The only tryptophan in EspL, a secretion protein from Mycobacteriaceae, sits along a largely helical surface rich in phenylalanine and leucine. A 77-residue minibinder meets that surface with three helices, and each design below edits the template, meaning the best binder so far. All structures and effects on binding are computed, and none has been tested experimentally.

The target sequence: MATRAEKSSEMIDKLLDAVYRWENKVAAFTATGDPDDDIVLTHDGRGRLIGCDIRAGLQEELTVGELEDAMNDAIAKNAERTYAGIQAMAAEFRKEFAQIPEEFAQHPVAAEFAAALRGVG

The starting binder: NDDEEENFYLFIVVSFVILMEQNDSDKVIKIVDSAISVVESKEIAKKMISFMLSKMNEFDSEDFDEAKEIAKEFLKS

Predicted complex (target, then binder):
């Protein structure tokens, strides 16, 4: 039978292992725009632009200003797509630990930090 | 939902305090890094890291100097 300290350590180690796995998911993450769009961008999990595909002939159909506007719009849309994907992975990860163990909830610091979260500081 | 999210943050903070009380400085570094990494709200992350730094300063141990520096650098950002 594991001691109380051993059970707490196992739960903490499981949290740290899960964070490591989640970080690897984020590191492998990419978000790519709609392939039917004139400009299709790919961002990585750090928000860096790593791919750009412009429909052949688009540069001849638009003025320089129109192309710049289209590119900026595509960047903004794909950045939002990227952010939403990262948020979804974070939410999934948080669900694994959504129920705090009773031993952790009874720790004196839990009430102290919960008060701090509510903006009493 | 808000209760699930708060429980997750409490889990991290209680884990941090347990590790600090065990003087496990390597895992204290890991849990501070984890909090920075997994808490998507920068406002909440800063509150959490500020709380952890305050707790480490109360212990006043050189064993936590690296973890304190990680926390301080994050709070500047």
């Amino acid at each position: 039978m594991a001691t109380r300290a051993e059970k707490s350590s196992e739960m903490i180690d499981k949290l740290l292992d899960a964070v490591y796995r989640w970080e690897n998911k984020v590191a492998a993450f990419t978000a790519t725009g709609d392939p039917d769009d004139d400009i299709v961008l790919t961002h990585d999990g750090r928000g860096r632009l790593i791919g750009c595909d412009i429909r052949a002939g688009l540069q001849e159909e638009l003025t320089v200003g129109e192309l710049e506007d289209a590119m900026n719009d595509a960047i903004a849309k794909n950045a939002e797509r990227t952010y939403a994907g990262i948020q979804a992975m974070a939410a999934e990860f948080r669900k694994e630990f959504a129920q705090i163990p009773e031993e952790f909830a009874q720790h004196p610091v839990a009430a102290e930090f919960a008060a701090a979260l509510r903006g009493v500081g | 939902n808000d209760d699930e999210e708060e429980n997750f943050y409490l889990f991290i903070v209680v884990s941090f305090v347990i590790l600090m009380e065990q003087n496990d400085s390597d895992k204290v570094i890991k849990i501070v890094d984890s909090a920075i990494s997994v808490v998507e709200s920068k406002e909440i992350a800063k509150k959490m890291i500020s709380f952890m730094l305050s707790k480490m300063n109360e212990f006043d141990s050189e064993d936590f100097d690296e973890a304190k520096e990680i926390a301080k650098e994050f709070l500047k950002s």

## Design 1: E4D and L10M

Against EspL, the E4D and L10M form is predicted to perform on a par with the template. Both edits lie in the binder's first helix. The shorter acid still reaches target A98, while methionine keeps target A110 and A114 and trades F113 for I100, perhaps an even exchange of hydrophobic partners. Neither edit is kept.

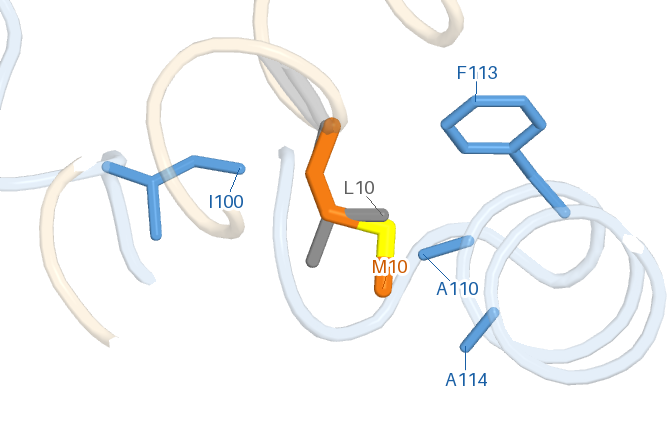
L10M beside target I100, A110, F113 and A114, with the old side chain gray, the new one orange and target residues blue. Throughout, dashed lines are the polar contacts of just the one model drawn; a bond that most other predictions lack is treated as absent in the text.

## Design 2: E6Y and V38F

E6Y and V38F seem inconsequential for predicted binding, so the template stands. In the first helix, tyrosine rests on target F113 and L117, where glutamate made little contact. In the second, phenylalanine keeps valine's partners and adds target A90 and a backbone hydrogen bond to R94. Binder L10 loses target F113 and A114, however, which may offset those gains.

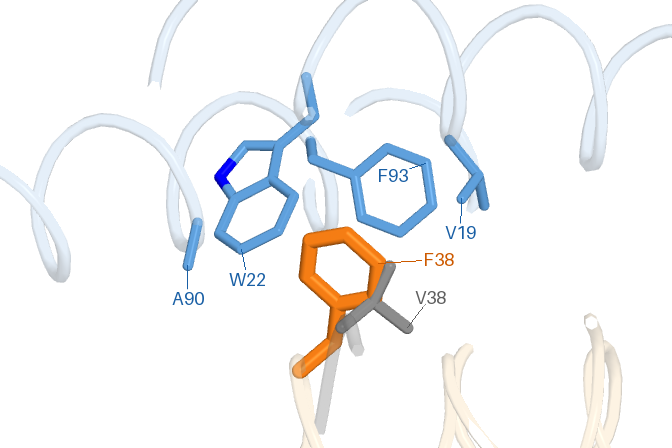
V38F with target V19, W22, A90 and F93.

## Design 3: D2S

With D2S, the binder is expected to rank alongside the template. Neither aspartate nor serine makes lasting contact with EspL from this spot at the start of the first helix. A salt bridge appears between binder E5 and target R94 without evident benefit, and the edit is dropped.

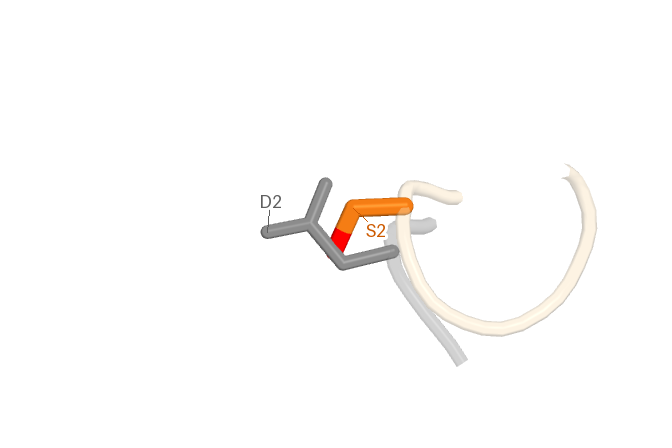
D2S, with no target residue near enough to be drawn.

## Design 4: V14A and F51I

When V14A and F51I come together, predicted binding holds. Alanine keeps target F104 and H107 but gives up V109 and A110. In the binder's third helix, isoleucine retains target F113 and loses V109 and E112. New contacts elsewhere, including binder Y9 on target F113, may compensate for the smaller side chains. The template is unchanged.

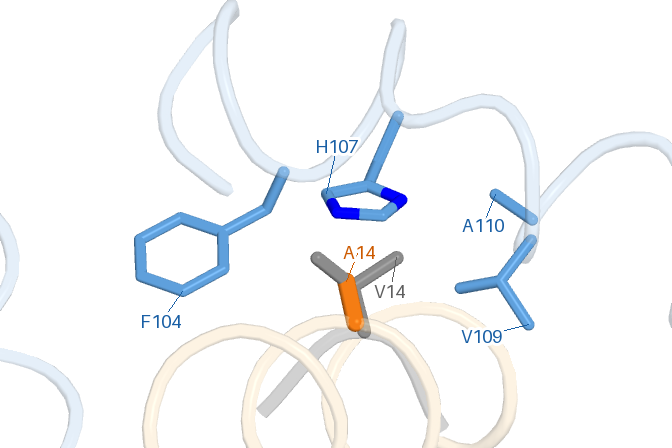
V14A among target F104, H107, V109 and A110.

## Design 5: L10F and F11I

The predicted effect of L10F and F11I on affinity is beneficial. The pair shifts an aromatic ring one step along the first helix. Binder F10 keeps target A110, F113 and A114 and adds I100. Binder I11 keeps target F97, P101 and F104, exchanging L15 for M11 and I100.

The new shapes may fit this hydrophobic patch more closely, though neither edit can be credited alone. Both enter the template.

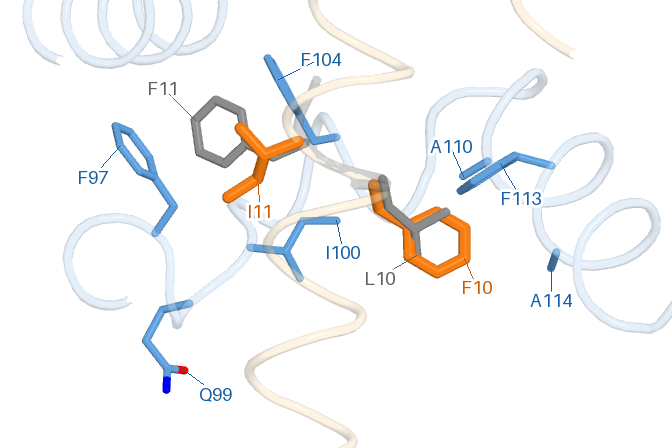
L10F and F11I with target F97, I100, F104, A110, F113 and A114.

## Design 6: V17L and S37K

The V17L and S37K form is predicted to perform worse than the template and is set aside. Leucine adds target H107 to its V109 contact, and lysine stays on the tryptophan, target W22, while forming a salt bridge with E23. Meanwhile, binder F10 loses target F113 and binder I11 loses target M11. Gains at the edges may come at the expense of central packing.

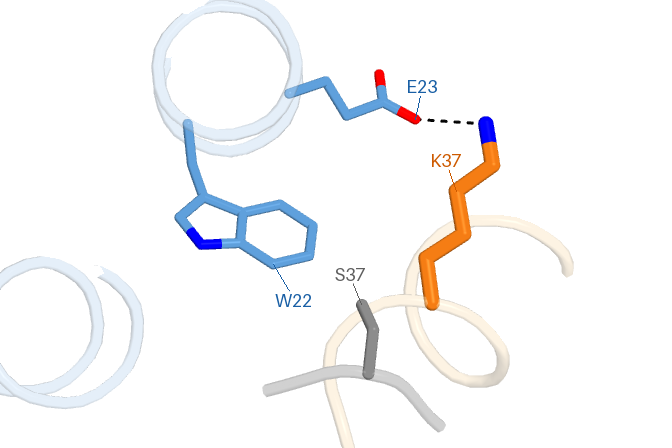
S37K next to target W22 and E23.

## Design 7: Y9L

Placed in the template, Y9L appears to make no real difference to computed binding. The first-helix tyrosine only grazes target F113, whereas leucine settles against it. A nonpolar side chain suits that ring, but the added contact brings no clear advantage, and tyrosine stays.

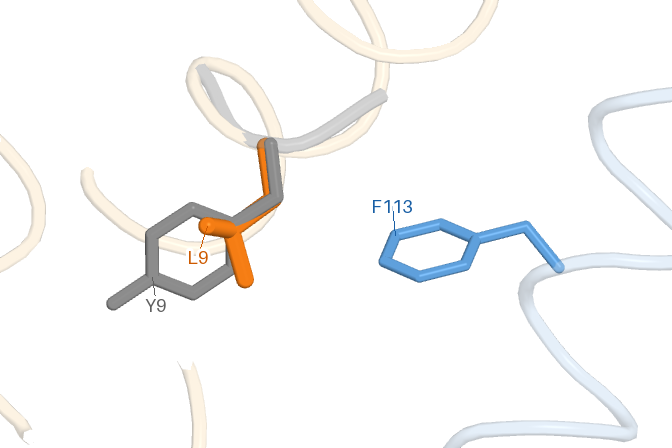
Y9L beside target F113.

## Design 8: E4Q

With E4Q, predicted binding ranks level with the template's. Glutamine lies against target A98 just as glutamate does. Together with the earlier aspartate, this suggests that the contact depends little on charge or exact length. The template keeps E4.

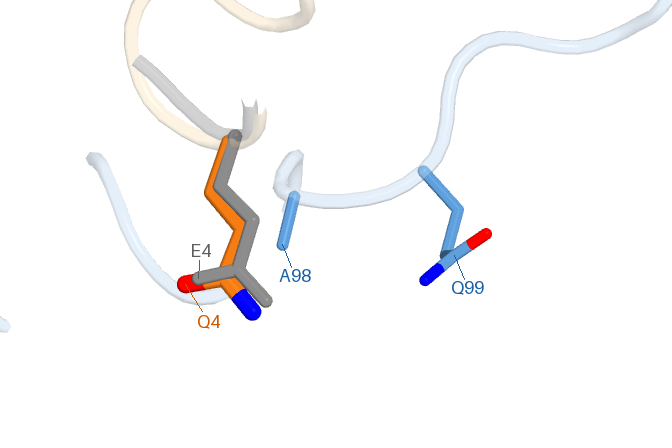
E4Q near target A98 and Q99.

## Design 9: F8H and L19F

For F8H and L19F, modeled binding worsens sharply. Histidine has the same target neighbors as binder F8, namely F93, R94 and F97, but its smaller, more polar ring is probably a poorer match for two phenylalanines. Farther along the first helix, binder F19 keeps target I12 and adds L16, where its bulk could be awkward. Either edit may be responsible, and both are discarded.

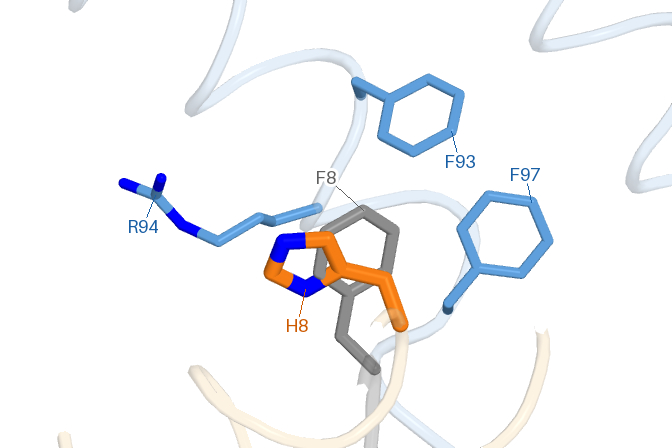
F8H with target F93, R94 and F97.

## Design 10: S15Y and K30N

The expected effect of S15Y and K30N on affinity is strongly detrimental. The small binder S15 only brushes target I12, L15 and F104, while tyrosine presses on L15 and L16 and may crowd the interface. In the second helix, neutral asparagine gives up lysine's salt bridge to target E23 and its contact with Y20. The two possible costs cannot be separated, and neither edit is kept.

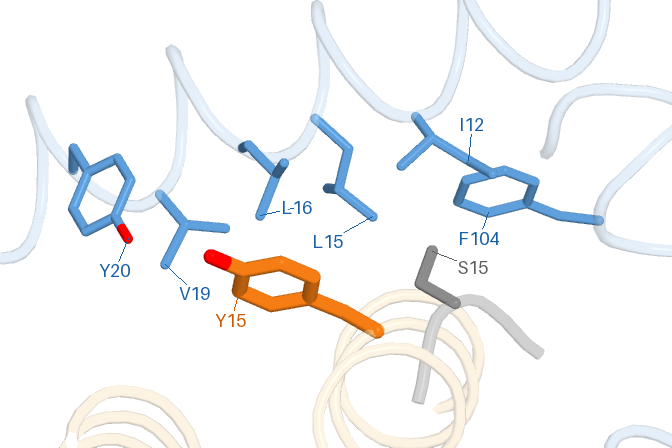
S15Y among target I12, L15, L16, V19, Y20 and F104.

## Design 11: I31V

Against the target, the I31V form is computed to perform about as well as the template. Isoleucine in the second helix leans on target L15 and L16, and valine, one carbon smaller, hardly reaches them. That packing appears dispensable here, though the template retains I31.

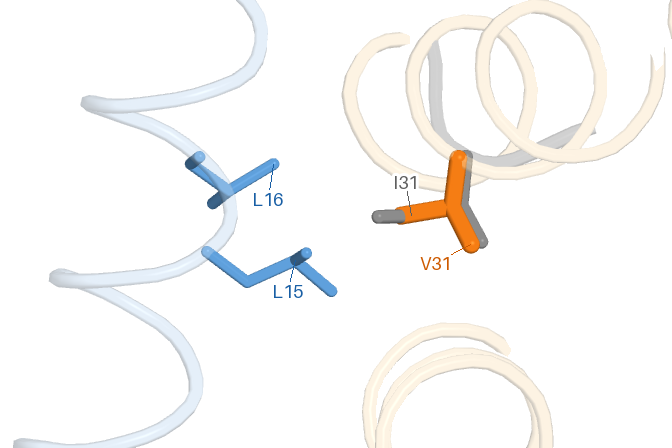
I31V beside target L15 and L16.

## Design 12: N7L and V14M

N7L and V14M seem unfavorable to predicted binding. Leucine stays against target A98 and I100 but cannot replace asparagine's hydrogen bond to the A98 backbone. Methionine keeps target F104 and H107 and swaps V109 for A110, while binder F10 loses target F113 and A114. The missing hydrogen bond and the shifted packing are both plausible causes. The template stands.

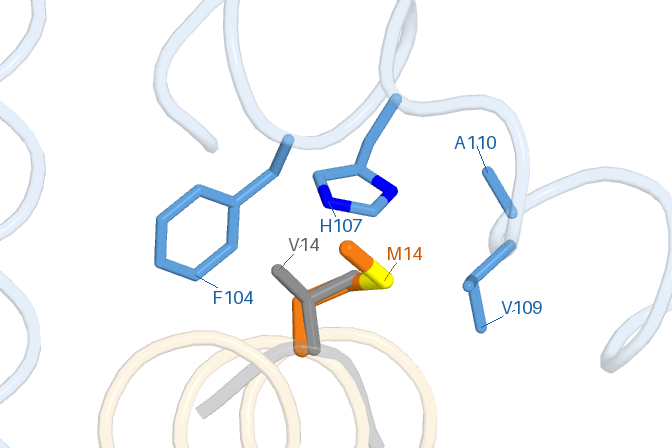
V14M with target F104, H107, V109 and A110.

## Design 13: S34V and S37N

With S34V and S37N, the binder is predicted to rank above the template. In the second helix, binder S34 touches only target V19, whereas valine spans V19, W22 and F93. Asparagine at binder position 37 rests on target W22, as serine did.

Replacing a hydroxyl with a nonpolar branch beside two aromatic rings is an appealing explanation, although valine is not tested alone. Both edits are carried forward.

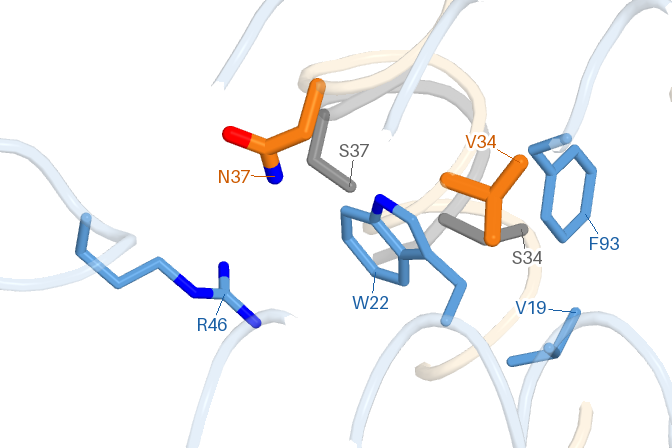
S34V and S37N with target V19, W22, R46 and F93.

## Design 14: K30R and E40W

Under K30R and E40W, computed binding worsens. Arginine preserves the salt bridge to target E23 and exchanges contact with V19 for a hydrogen bond to the L16 backbone. Tryptophan, in the loop after the binder's second helix, touches target Q87 but forfeits glutamate's salt bridge to R94. Losing that charge pair may be the larger cost. Both edits are dropped.

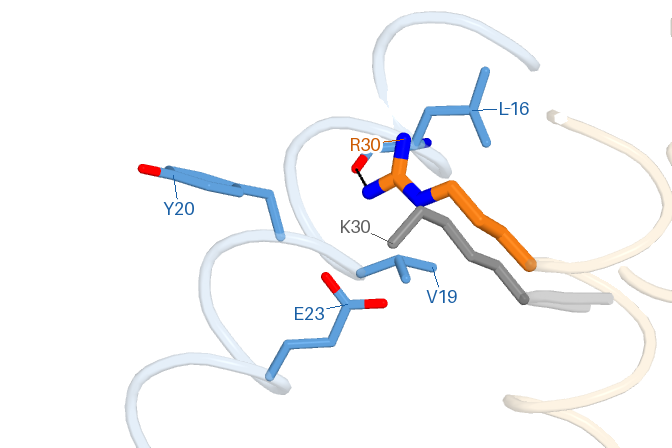
K30R near target L16, V19, Y20 and E23.

## Design 15: V14F and V17T

The modeled effect of V14F and V17T on affinity is detrimental, so neither is kept. Phenylalanine holds target F104 and H107 and reaches S8 in place of A110, while binder I18 loses target F104. Threonine, more polar than valine, largely lets go of target V109. As with methionine, extra bulk at binder position 14 may disturb neighboring contacts, though each case includes a second edit.

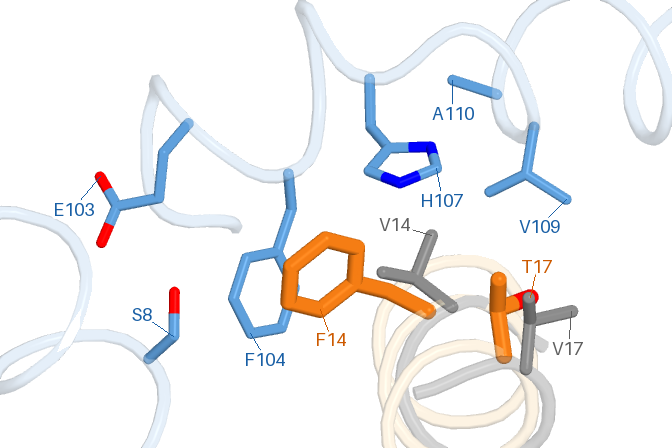
V14F and V17T among target S8, F104, H107, V109 and A110.

## Design 16: K27I and N37Y

The K27I and N37Y form is expected to perform much like the template, which stays as it is. Both edits sit in the second helix. Isoleucine keeps lysine's contact with target L16 and adds Y20. Tyrosine merely skims target W22, R46, Q87 and A90, where asparagine sat against W22, so a small gain and a small loss may cancel.

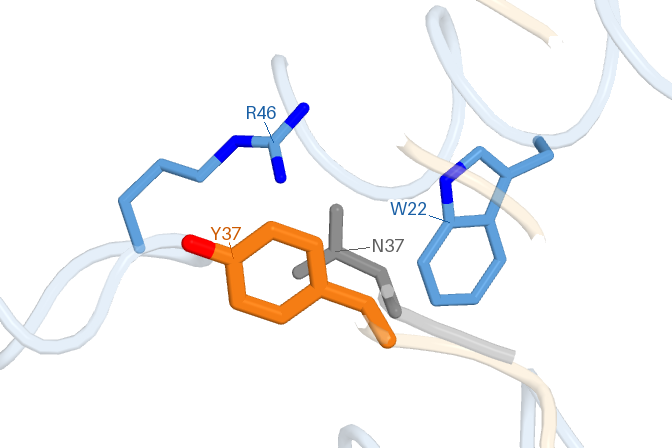
N37Y beside target W22 and R46.

## Design 17: S15M and F51H

In the template, S15M and F51H appear unfavorable to modeled binding. Methionine engages target I12, L15, L16 and F104 much more than serine does, but binder I12 and I31 both lose target L15, which again hints at crowding. Histidine keeps target E112 and F113, loses V109 and brings polarity to a mostly hydrophobic patch. Either could hurt, and neither is adopted.

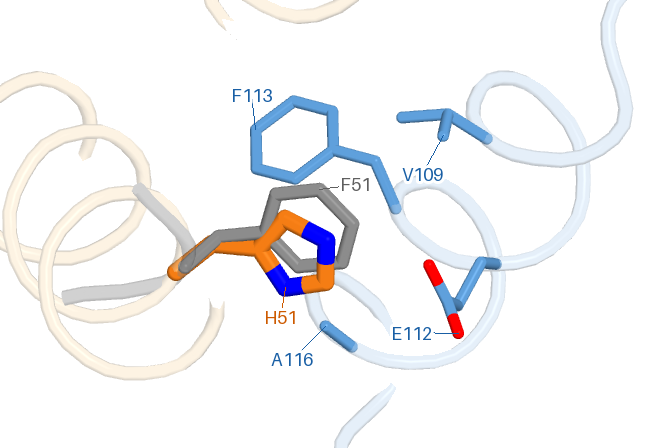
F51H with target V109, E112, F113 and A116.

## Design 18: V38T

With V38T, the binder ranks above the template in predicted binding, and the edit is kept. Threonine has nearly valine's shape, with a hydroxyl replacing one methyl. It retains target W22, A90 and F93 and the backbone hydrogen bond to R94, losing only the packing against R94. This single edit earns the credit, but the contacts do not explain why it helps.

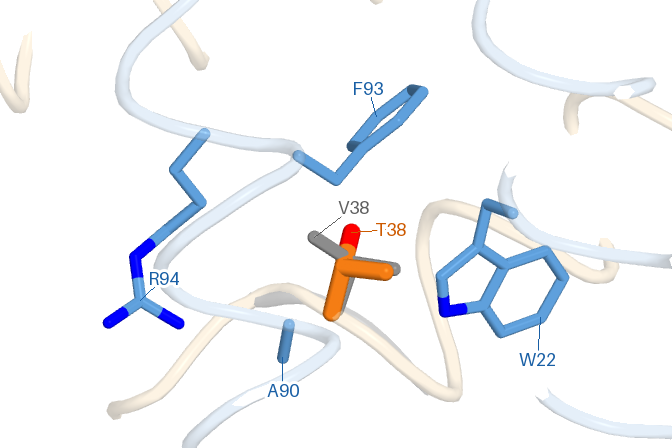
V38T among target W22, A90, F93 and R94.

## What EspL wants from a binder

The best design overall is design 18, which carries L10F, F11I, S34V, S37N and V38T. It is predicted to bind far better than the starting binder, and its interface is modeled with confidence.

The final sequence: NDDEEENFYFIIVVSFVILMEQNDSDKVIKIVDVAINTVESKEIAKKMISFMLSKMNEFDSEDFDEAKEIAKEFLKS

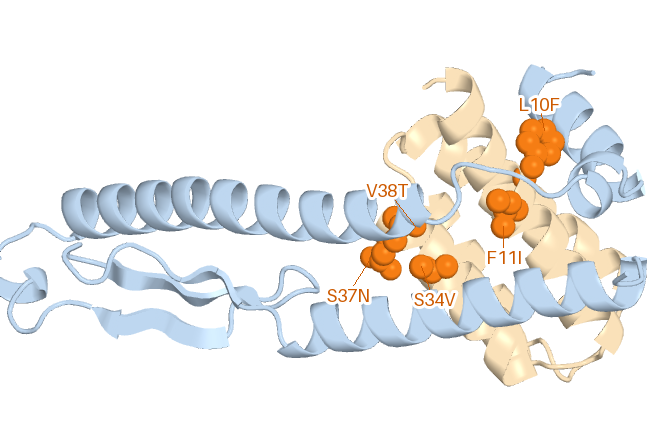
The whole final complex, with the target pale blue, the binder pale orange and side chains that differ from the start as orange spheres.

The predictions favor a hydrophobic face on the first helix. Binder F8 meets target F93 and F97, binder F10 covers target A110, F113, A114 and L117, and the branched binder I11 fits among target M11, F97, I100 and P101. On the second helix, they favor compact side chains around target W22, with the binder's nonpolar V34 followed by polar N37 and T38. From the third helix, binder M48 and F51 meet target F113.

Polar contacts frame this packing. Binder N7 and K47 hydrogen bond to the target backbone, while binder K30, D33, E40 and K55 pair with target E23, R46, R94 and E112, respectively.

The cautions all come from paired edits, so they are tentative. The predictions favor avoiding bulky residues at binder positions 14 and 15, avoiding histidine at 8 and 51, and preserving the polar bonds made at 7, 30 and 40. On this surface, a modest side chain that leaves its neighbors' packing intact tends to fare better than a large one that simply touches more of the target.